# Reading a nanobody interface, mutation by mutation

The target is the N-terminal Rossmann domain of ketol-acid reductoisomerase (NADP(+)), or KARI, from Mycobacterium tuberculosis.

Target sequence: LEMFYDDDADLSIIQGRKVGVIGYGSQGHAHSLSLRDSGVQVRVGLKQGSRSRPKVEEQGLDVDTPAEVAKWADVVMVLAPDTAQAEIFAGDIEPNLKPGDALFFGHGLNVHFGLIKPPADVAVAMVAPKGPGHLVRRQFVDGKGVPCLVAVEQDPRGDGLALALSYAKAIGGTRAGVIKT

Starting nanobody, numbered sequentially along the chain: QVQLQESGGGLVQPGGSLRLSCAASGFSLRYESMSWVRQAPGEGREWVSYINVEDNWIYYADSVKGRFTIARDNVKNTLYLLMDSLKSDDTAVYYCAREVDDDDDDDDDDDDLVWGQGTQVTVSS

The two are predicted to dock like this:
Amino acid sequence: LEMFYDDDADLSIIQGRKVGVIGYGSQGHAHSLSLRDSGVQVRVGLKQGSRSRPKVEEQGLDVDTPAEVAKWADVVMVLAPDTAQAEIFAGDIEPNLKPGDALFFGHGLNVHFGLIKPPADVAVAMVAPKGPGHLVRRQFVDGKGVPCLVAVEQDPRGDGLALALSYAKAIGGTRAGVIKT
Amino acid sequence: QVQLQESGGGLVQPGGSLRLSCAASGFSLRYESMSWVRQAPGEGREWVSYINVEDNWIYYADSVKGRFTIARDNVKNTLYLLMDSLKSDDTAVYYCAREVDDDDDDDDDDDDLVWGQGTQVTVSS
Repeated sequence: LEMFYDDDADLSIIQGRKVGVIGYGSQGHAHSLSLRDSGVQVRVGLKQGSRSRPKVEEQGLDVDTPAEVAKWADVVMVLAPDTAQAEIFAGDIEPNLKPGDALFFGHGLNVHFGLIKPPADVAVAMVAPKGPGHLVRRQFVDGKGVPCLVAVEQDPRGDGLALALSYAKAIGGTRAGVIKT
Repeated sequence: QVQLQESGGGLVQPGGSLRLSCAASGFSLRYESMSWVRQAPGEGREWVSYINVEDNWIYYADSVKGRFTIARDNVKNTLYLLMDSLKSDDTAVYYCAREVDDDDDDDDDDDDLVWGQGTQVTVSS
């Protein structure tokens, strides 16, 4: 297996992108806060009336609907519950994806089994920390990391791995090791 | 009713050993990622150890590496923390914890953690 560490990833790649994180559960909060702390432009996508919106705002993060966040973002990380992802993708994300955008997931189950079929001109990758979201965030704050898995499922521009590694670095994964699968 | 109950804490001298147990009911430990978390008086919570579903990824905090071992017994449905070479800095209430993934919309950002009641470990001369 190929392992990547901090020196193998260029943080400036993800810092140059607008990242929309869809969902603010265990993983969503960890990704959002650690990305922001890494100098990445981040907005959180949550439905209007979500009970999580005040918690996002208390952290100083921008929040909007999933549709508006997808429209704004260059990279959309989908961390909503697995059972909701196909509906959110079809209704809110897919209509707003642009050529050259990237679509990221915390695991590849829906894409692998065809429940989400991204447009061919969008990069698709998984960035999956191997631990609970609260450990991911805690380790990042302490200057450490949680190992991640990365997989590139679709790569129309040929830079999908570099982008995924940059994202993983921004959440601390390359501090502990990133495995390409 | 998912429940976790820790036991095995107590007063021990520095250099001593303890085995903490976490009895699970209402679910099977075999299918869960589990943590030990501790909290000393006036301190925040510290993740001490974590074991994933497959037992092939185990985390230990730097402060306990080489001294603590996490293990589970799926027959007894019990999680363990074996603590050796205890130090006064290990004094804390120890909790086992399980993270519950939300299957619905992303409306809830609380931790969705199920905690036990905790067991006190005191390391003192």

All structures and binding effects described here are computed predictions, not measurements.

## CDR2 and the end of CDR3

Problem 1. The starting nanobody is the first parent. What does W57Y+D111L, spanning CDR2 and CDR3, do to it?

Solution. Predicted binding is reduced, and the parent stays. W57 rests against target K130 and P147, while D111 has no stable partner. The mutant cannot be placed reliably, so its contacts are unknown. The smaller tyrosine may cover less of the target, but either mutation could be responsible.

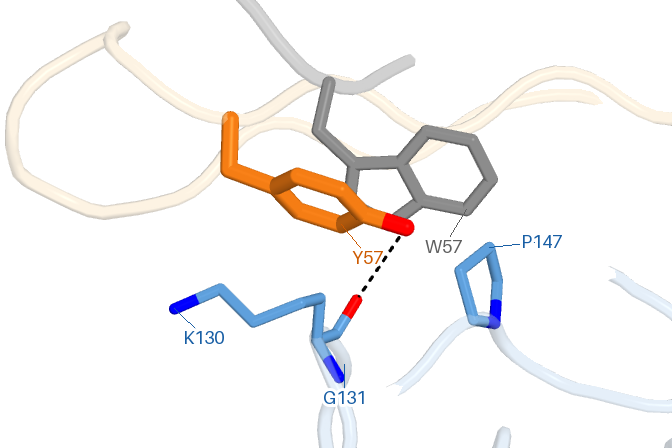
W57Y near target K130, G131 and P147, with the old side chain gray, the new one orange and target residues blue. The close-ups each come from a single predicted structure, whose polar contacts are dashed; a bond that most other predictions lack is treated as absent in the text.

Problem 2. How does V53S+W57Y, entirely within CDR2, fare?

Solution. The predicted effect is negative, and both mutations are dropped. V53 makes no lasting target contact, and again no dependable binding mode emerges. The shared W57Y is the natural suspect, although neither trial isolates it.

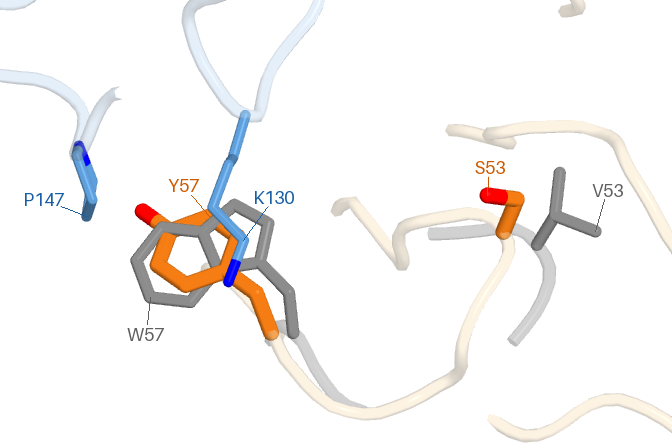
V53S+W57Y with target K130 and P147.

Problem 3. What follows from L113Y in CDR3?

Solution. Predicted binding is improved, making this the parent. L113 has no consistent contact, whereas Y113 lies against target P132 and H134 and hydrogen-bonds to S26 and H134. Tyrosine probably suits this spot because it combines a packing ring with a polar tip. The nanobody also shifts: its Y50 gains packing and a hydrogen bond to the backbone of target K130, its W47 leaves target L135, and its D101 approaches the similarly charged target D82.

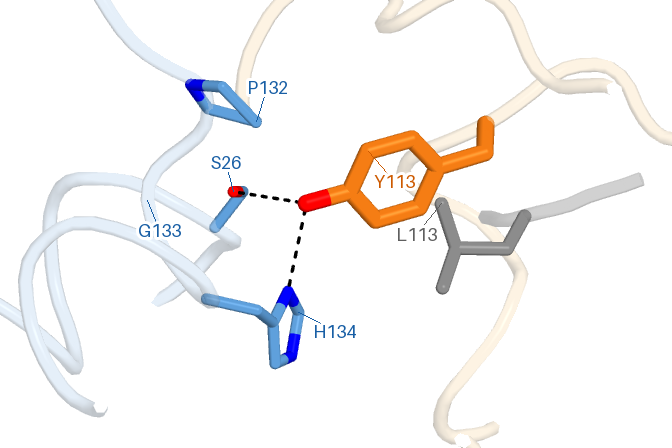
L113Y with target S26, P132, G133 and H134.

## The target loops around K130 and R51

Problem 4. What happens with N52D+E54Y+D107Q, across CDR2 and CDR3?

Solution. The predicted effect is positive, and all three mutations carry forward. D52 exchanges asparagine's hydrogen bond to the target K130 backbone for packing and a salt bridge with that lysine. Y54 settles against the hydrophobic target L149, which E54 only grazes. Q107 keeps the packing on target R51, adds packing on S52, hydrogen-bonds to the R51 backbone and uses its own backbone to bond to K55. Any of these could contribute.

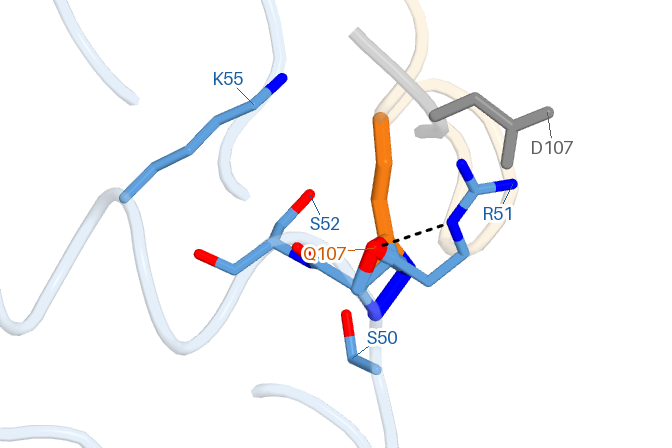
D107Q with target S50, R51, S52 and K55.

Problem 5. What does the reversal D52N do alone?

Solution. Predicted binding is essentially unchanged, so the parent keeps D52. The salt bridge disappears, but binder N52 and Y50 both regain hydrogen bonds to the target K130 backbone. The two ways of holding this lysine appear comparable.

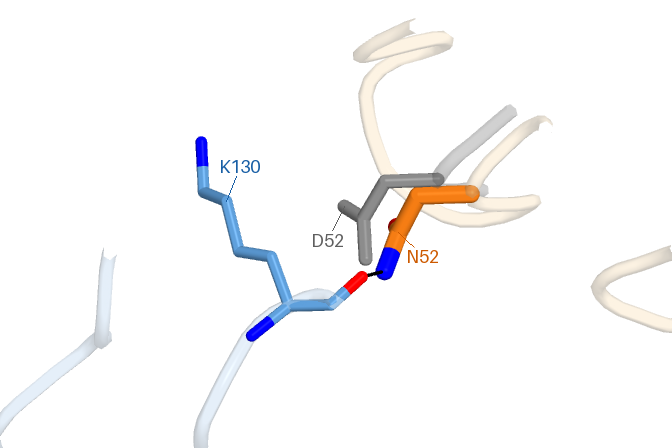
D52N beside target K130.

Problem 6. And what of the other reversals, Y54E+Q107D?

Solution. They leave predicted binding about the same, and the parent stands. E54 loses the packing on target L149, and D107 retains only its backbone bond to target K55. New packing by binder D101, D102 and D104 may compensate. Neither reversal trial pins the gain of trial 4 on a single mutation.

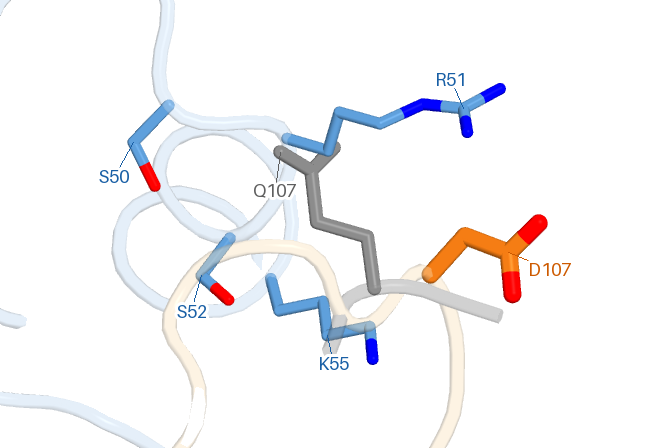
Q107D with target S50, R51, S52 and K55.

## CDR1

Problem 7. How does the parent respond to S35F?

Solution. Predicted binding is reduced, so serine remains. S35 just brushes target P132, and the much larger phenylalanine finds no steady target partner. The nanobody moves, separating its W47 from target P132 and its Y50 from target K130, and breaking the hydrogen bond from its E99 to target S26. The added bulk plausibly disturbs these contacts more than new ones elsewhere can offset.

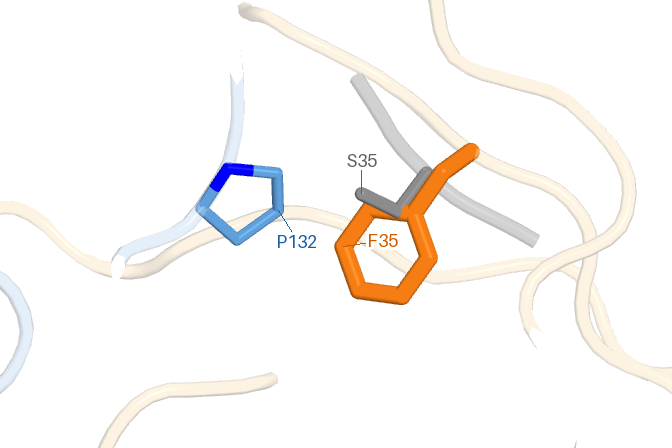
S35F beside target P132.

## The acidic stretch of CDR3

Problem 8. What comes of Y54F+D102Y, which removes a hydroxyl from CDR2 and adds a ring to CDR3?

Solution. There is little change in predicted binding, and neither mutation is kept. F54 loses contact with target L149. D102 lies against target G25 and hydrogen-bonds to the S26 and G28 backbones, whereas Y102 bonds to the G25 backbone and packs against G25 and P81. Binder E99 loses some contacts, so gains and losses may cancel.

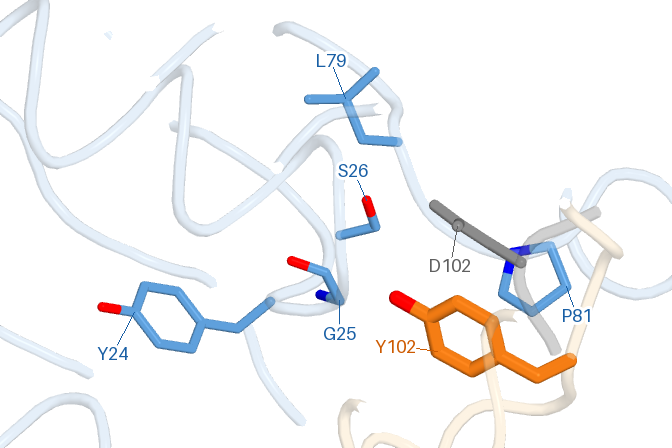
D102Y with target Y24, G25, S26, L79 and P81, the old binder overlaid on the new pose.

Problem 9. D101R+D102F replaces neighbouring acids with a base and a ring. What is the result?

Solution. Predicted binding is roughly unchanged, and the parent is retained. D101 touches target P81 and sits near the negative D82, so arginine might seem a better match, yet R101 only skims D82 and its surroundings. In a shifted pose, F102 trades aspartate's hydrogen bonds for packing on target D82 and L109. Removing the like-charge pairing brings no net benefit in this combination.

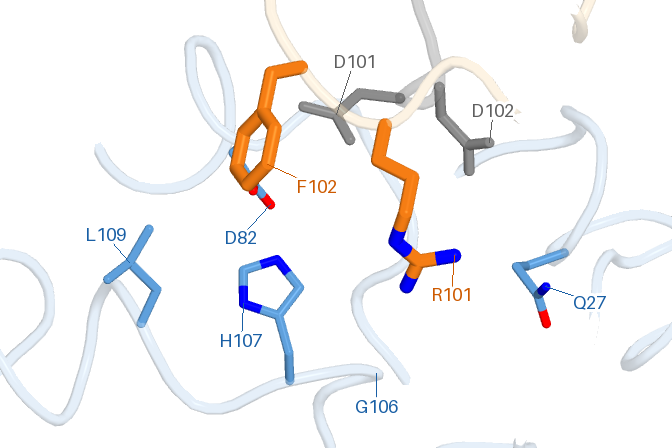
D101R+D102F with target Q27, D82, G106, H107 and L109, the old binder overlaid on the new pose.

## Aromatic and polar positions in CDR2 and CDR3

Problem 10. What does D52N+Y113L do?

Solution. Its predicted effect is negative, and it is discarded. N52 again swaps the salt bridge for a bond to the target K130 backbone. L113 loses the tyrosine's contacts with target S26, P132 and H134, and the nanobody repositions. Since D52N alone is about neutral, Y113L is the likely cause.

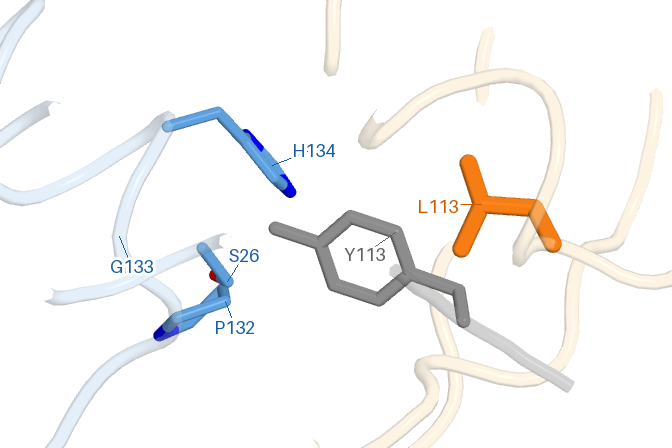
Y113L with target S26, P132, G133 and H134.

Problem 11. How does W57L+Q107E compare with the parent?

Solution. Predicted binding is greatly reduced, and the parent stays. W57 covers target P147 and Q107 engages target R51, S52 and K55, but the mutant has no trustworthy pose for comparison. Leucine lacks tryptophan's broad flat face, and glutamate adds charge to an already acidic loop. Either could matter.

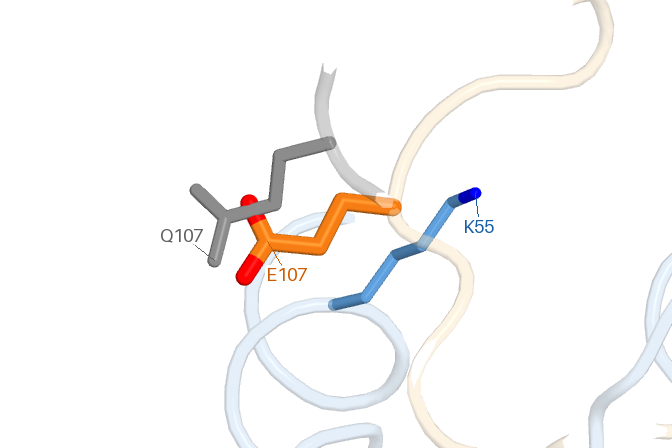
Q107E with target K55, the old binder overlaid on the new pose.

Problem 12. What about Y59M+Q107D?

Solution. The predicted effect is strongly negative, so neither is adopted. Y59 in CDR2 lies against target L135 and Q139; where M59 and D107 sit is uncertain, as the complex is not confidently modelled. Q107D is tolerated in trial 6, which suggests that flexible methionine substitutes poorly for the ring.

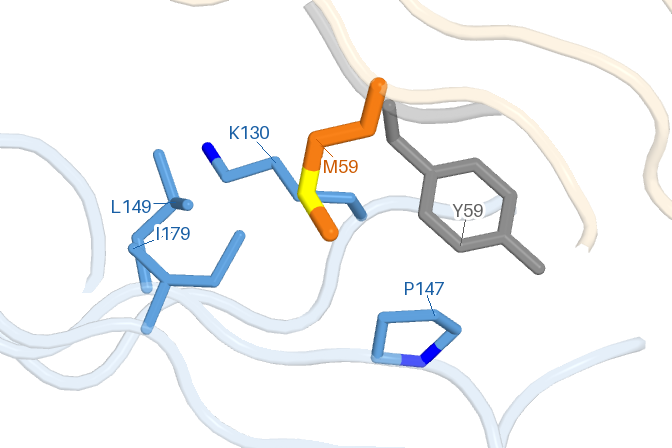
Y59M with target K130, P147, L149 and I179, the old binder overlaid on the new pose.

Problem 13. What happens when Y113L is made alone?

Solution. Predicted binding is sharply reduced, and Y113 stays. Without the ring against target P132 and H134 and the hydrogen bonds to S26 and H134, no convincing pose remains. This isolates the tyrosine's importance, though the contacts do not explain why the loss is milder in trial 10.

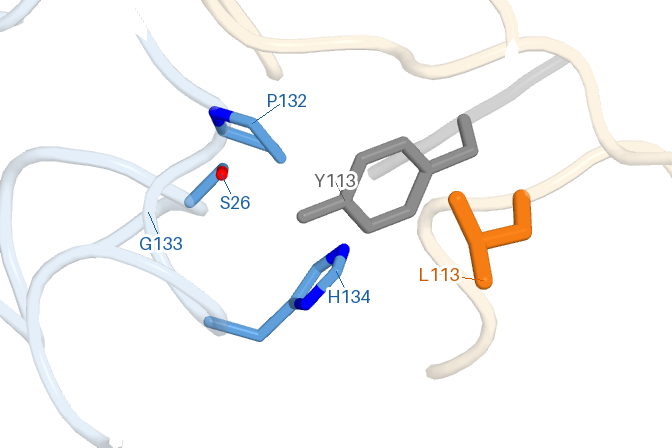
Y113L near target S26, P132, G133 and H134.

Problem 14. What is the effect of Q107D+D112G in CDR3?

Solution. Predicted binding is improved, and this becomes the parent. Both positions actually lose contacts: D107 merely grazes target R51, and G112 gives up aspartate's packing on target G25 and S26 and its bond to the S26 backbone. Meanwhile, binder Y113 gains packing on target S26, and binder W47 on target L135. Glycine may give the adjacent tyrosine room to settle, but it is not tested alone.

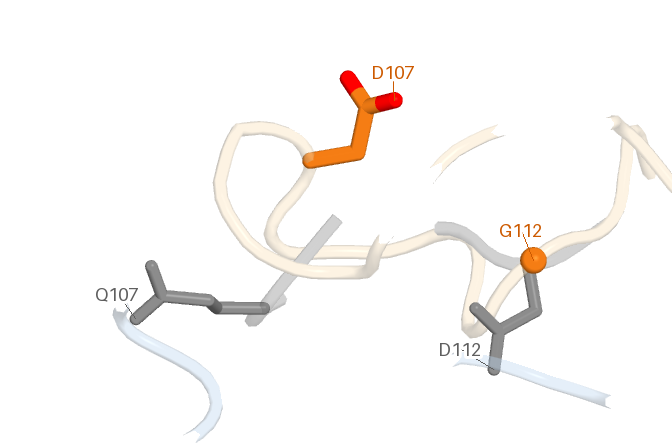
Q107D+D112G, the old binder overlaid on the new pose, with no target residue near enough to draw.

Problem 15. How does W57F+D107Q+G112D fare?

Solution. The predicted effect is negative, leaving the parent in place. Like tryptophan, F57 contacts target K130 and P147. The pose changes, with Q107 hydrogen-bonding to target G25 and S52, and D112 lying against target S26 and H134. The packing that binder Y113 and W47 gain in trial 14 disappears. Because that trial's mutations are also undone, the loss cannot be assigned to phenylalanine.

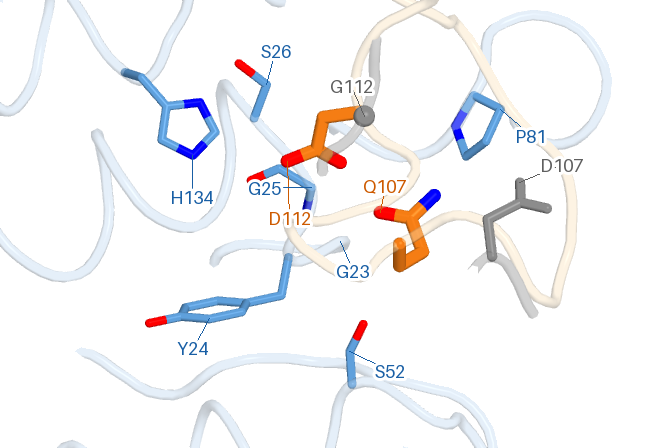
D107Q+G112D with target G23, Y24, G25, S26, S52, P81 and H134, the old binder overlaid on the new pose.

## CDR1 and CDR2

Problem 16. What does S28T+D52N+W57Y do?

Solution. Predicted binding is reduced, and the mutations are not kept. Binder position 28 has no stable target contact before or after. N52 loses the salt bridge and scarcely reaches target K130. Y57 still meets target K130 and P147, but binder W47 loses target L135. Tyrosine at 57 again accompanies a loss, though the other mutations may share responsibility.

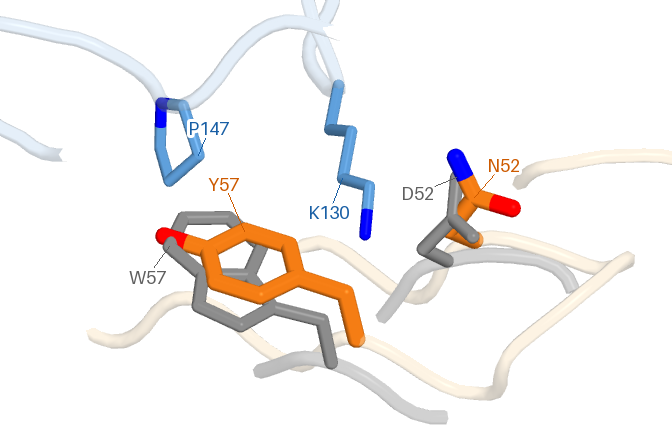
D52N+W57Y with target K130 and P147.

## The whole interface

The best design comes from trial 14 and differs from the start by N52D+E54Y+D112G+L113Y. Its predicted binding is greatly improved over the start, and its interface is modelled with moderate confidence.

Final sequence: QVQLQESGGGLVQPGGSLRLSCAASGFSLRYESMSWVRQAPGEGREWVSYIDVYDNWIYYADSVKGRFTIARDNVKNTLYLLMDSLKSDDTAVYYCAREVDDDDDDDDDDDGYVWGQGTQVTVSS

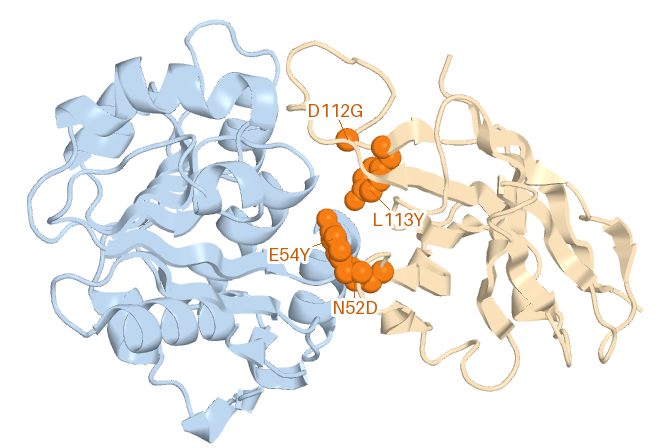
The final complex, with the target pale blue, the binder pale orange and side chains that differ from the start as orange spheres.

The predictions favor aromatic binder side chains around the target's K130 to L135 segment. The clearest case is tyrosine at 113, which packs and hydrogen-bonds between target S26 and H134. Tryptophan at 57, against target K130 and P147, and tyrosine at 59, against target L135 and Q139, also appear preferred, though that evidence comes from combined mutations. Binder W47 and Y50 complete this surface but are never varied.

Acidic binder residues supply polar contacts: D52 and D55 pair with target K130, D62 with target K144 and D108 with target R51, while E99 hydrogen-bonds to target S26 and Q27. Of these, only 52 is varied, and asparagine alone is tolerated there. Binder positions 54, 101, 102 and 107 accept some substitutions with little predicted effect.

The predictions also favor small residues at two binder positions: serine over phenylalanine at 35 and, alongside D107, glycine at 112. They weigh most heavily against designs that replace the rings at 57, 59 or 113 with non-aromatic side chains.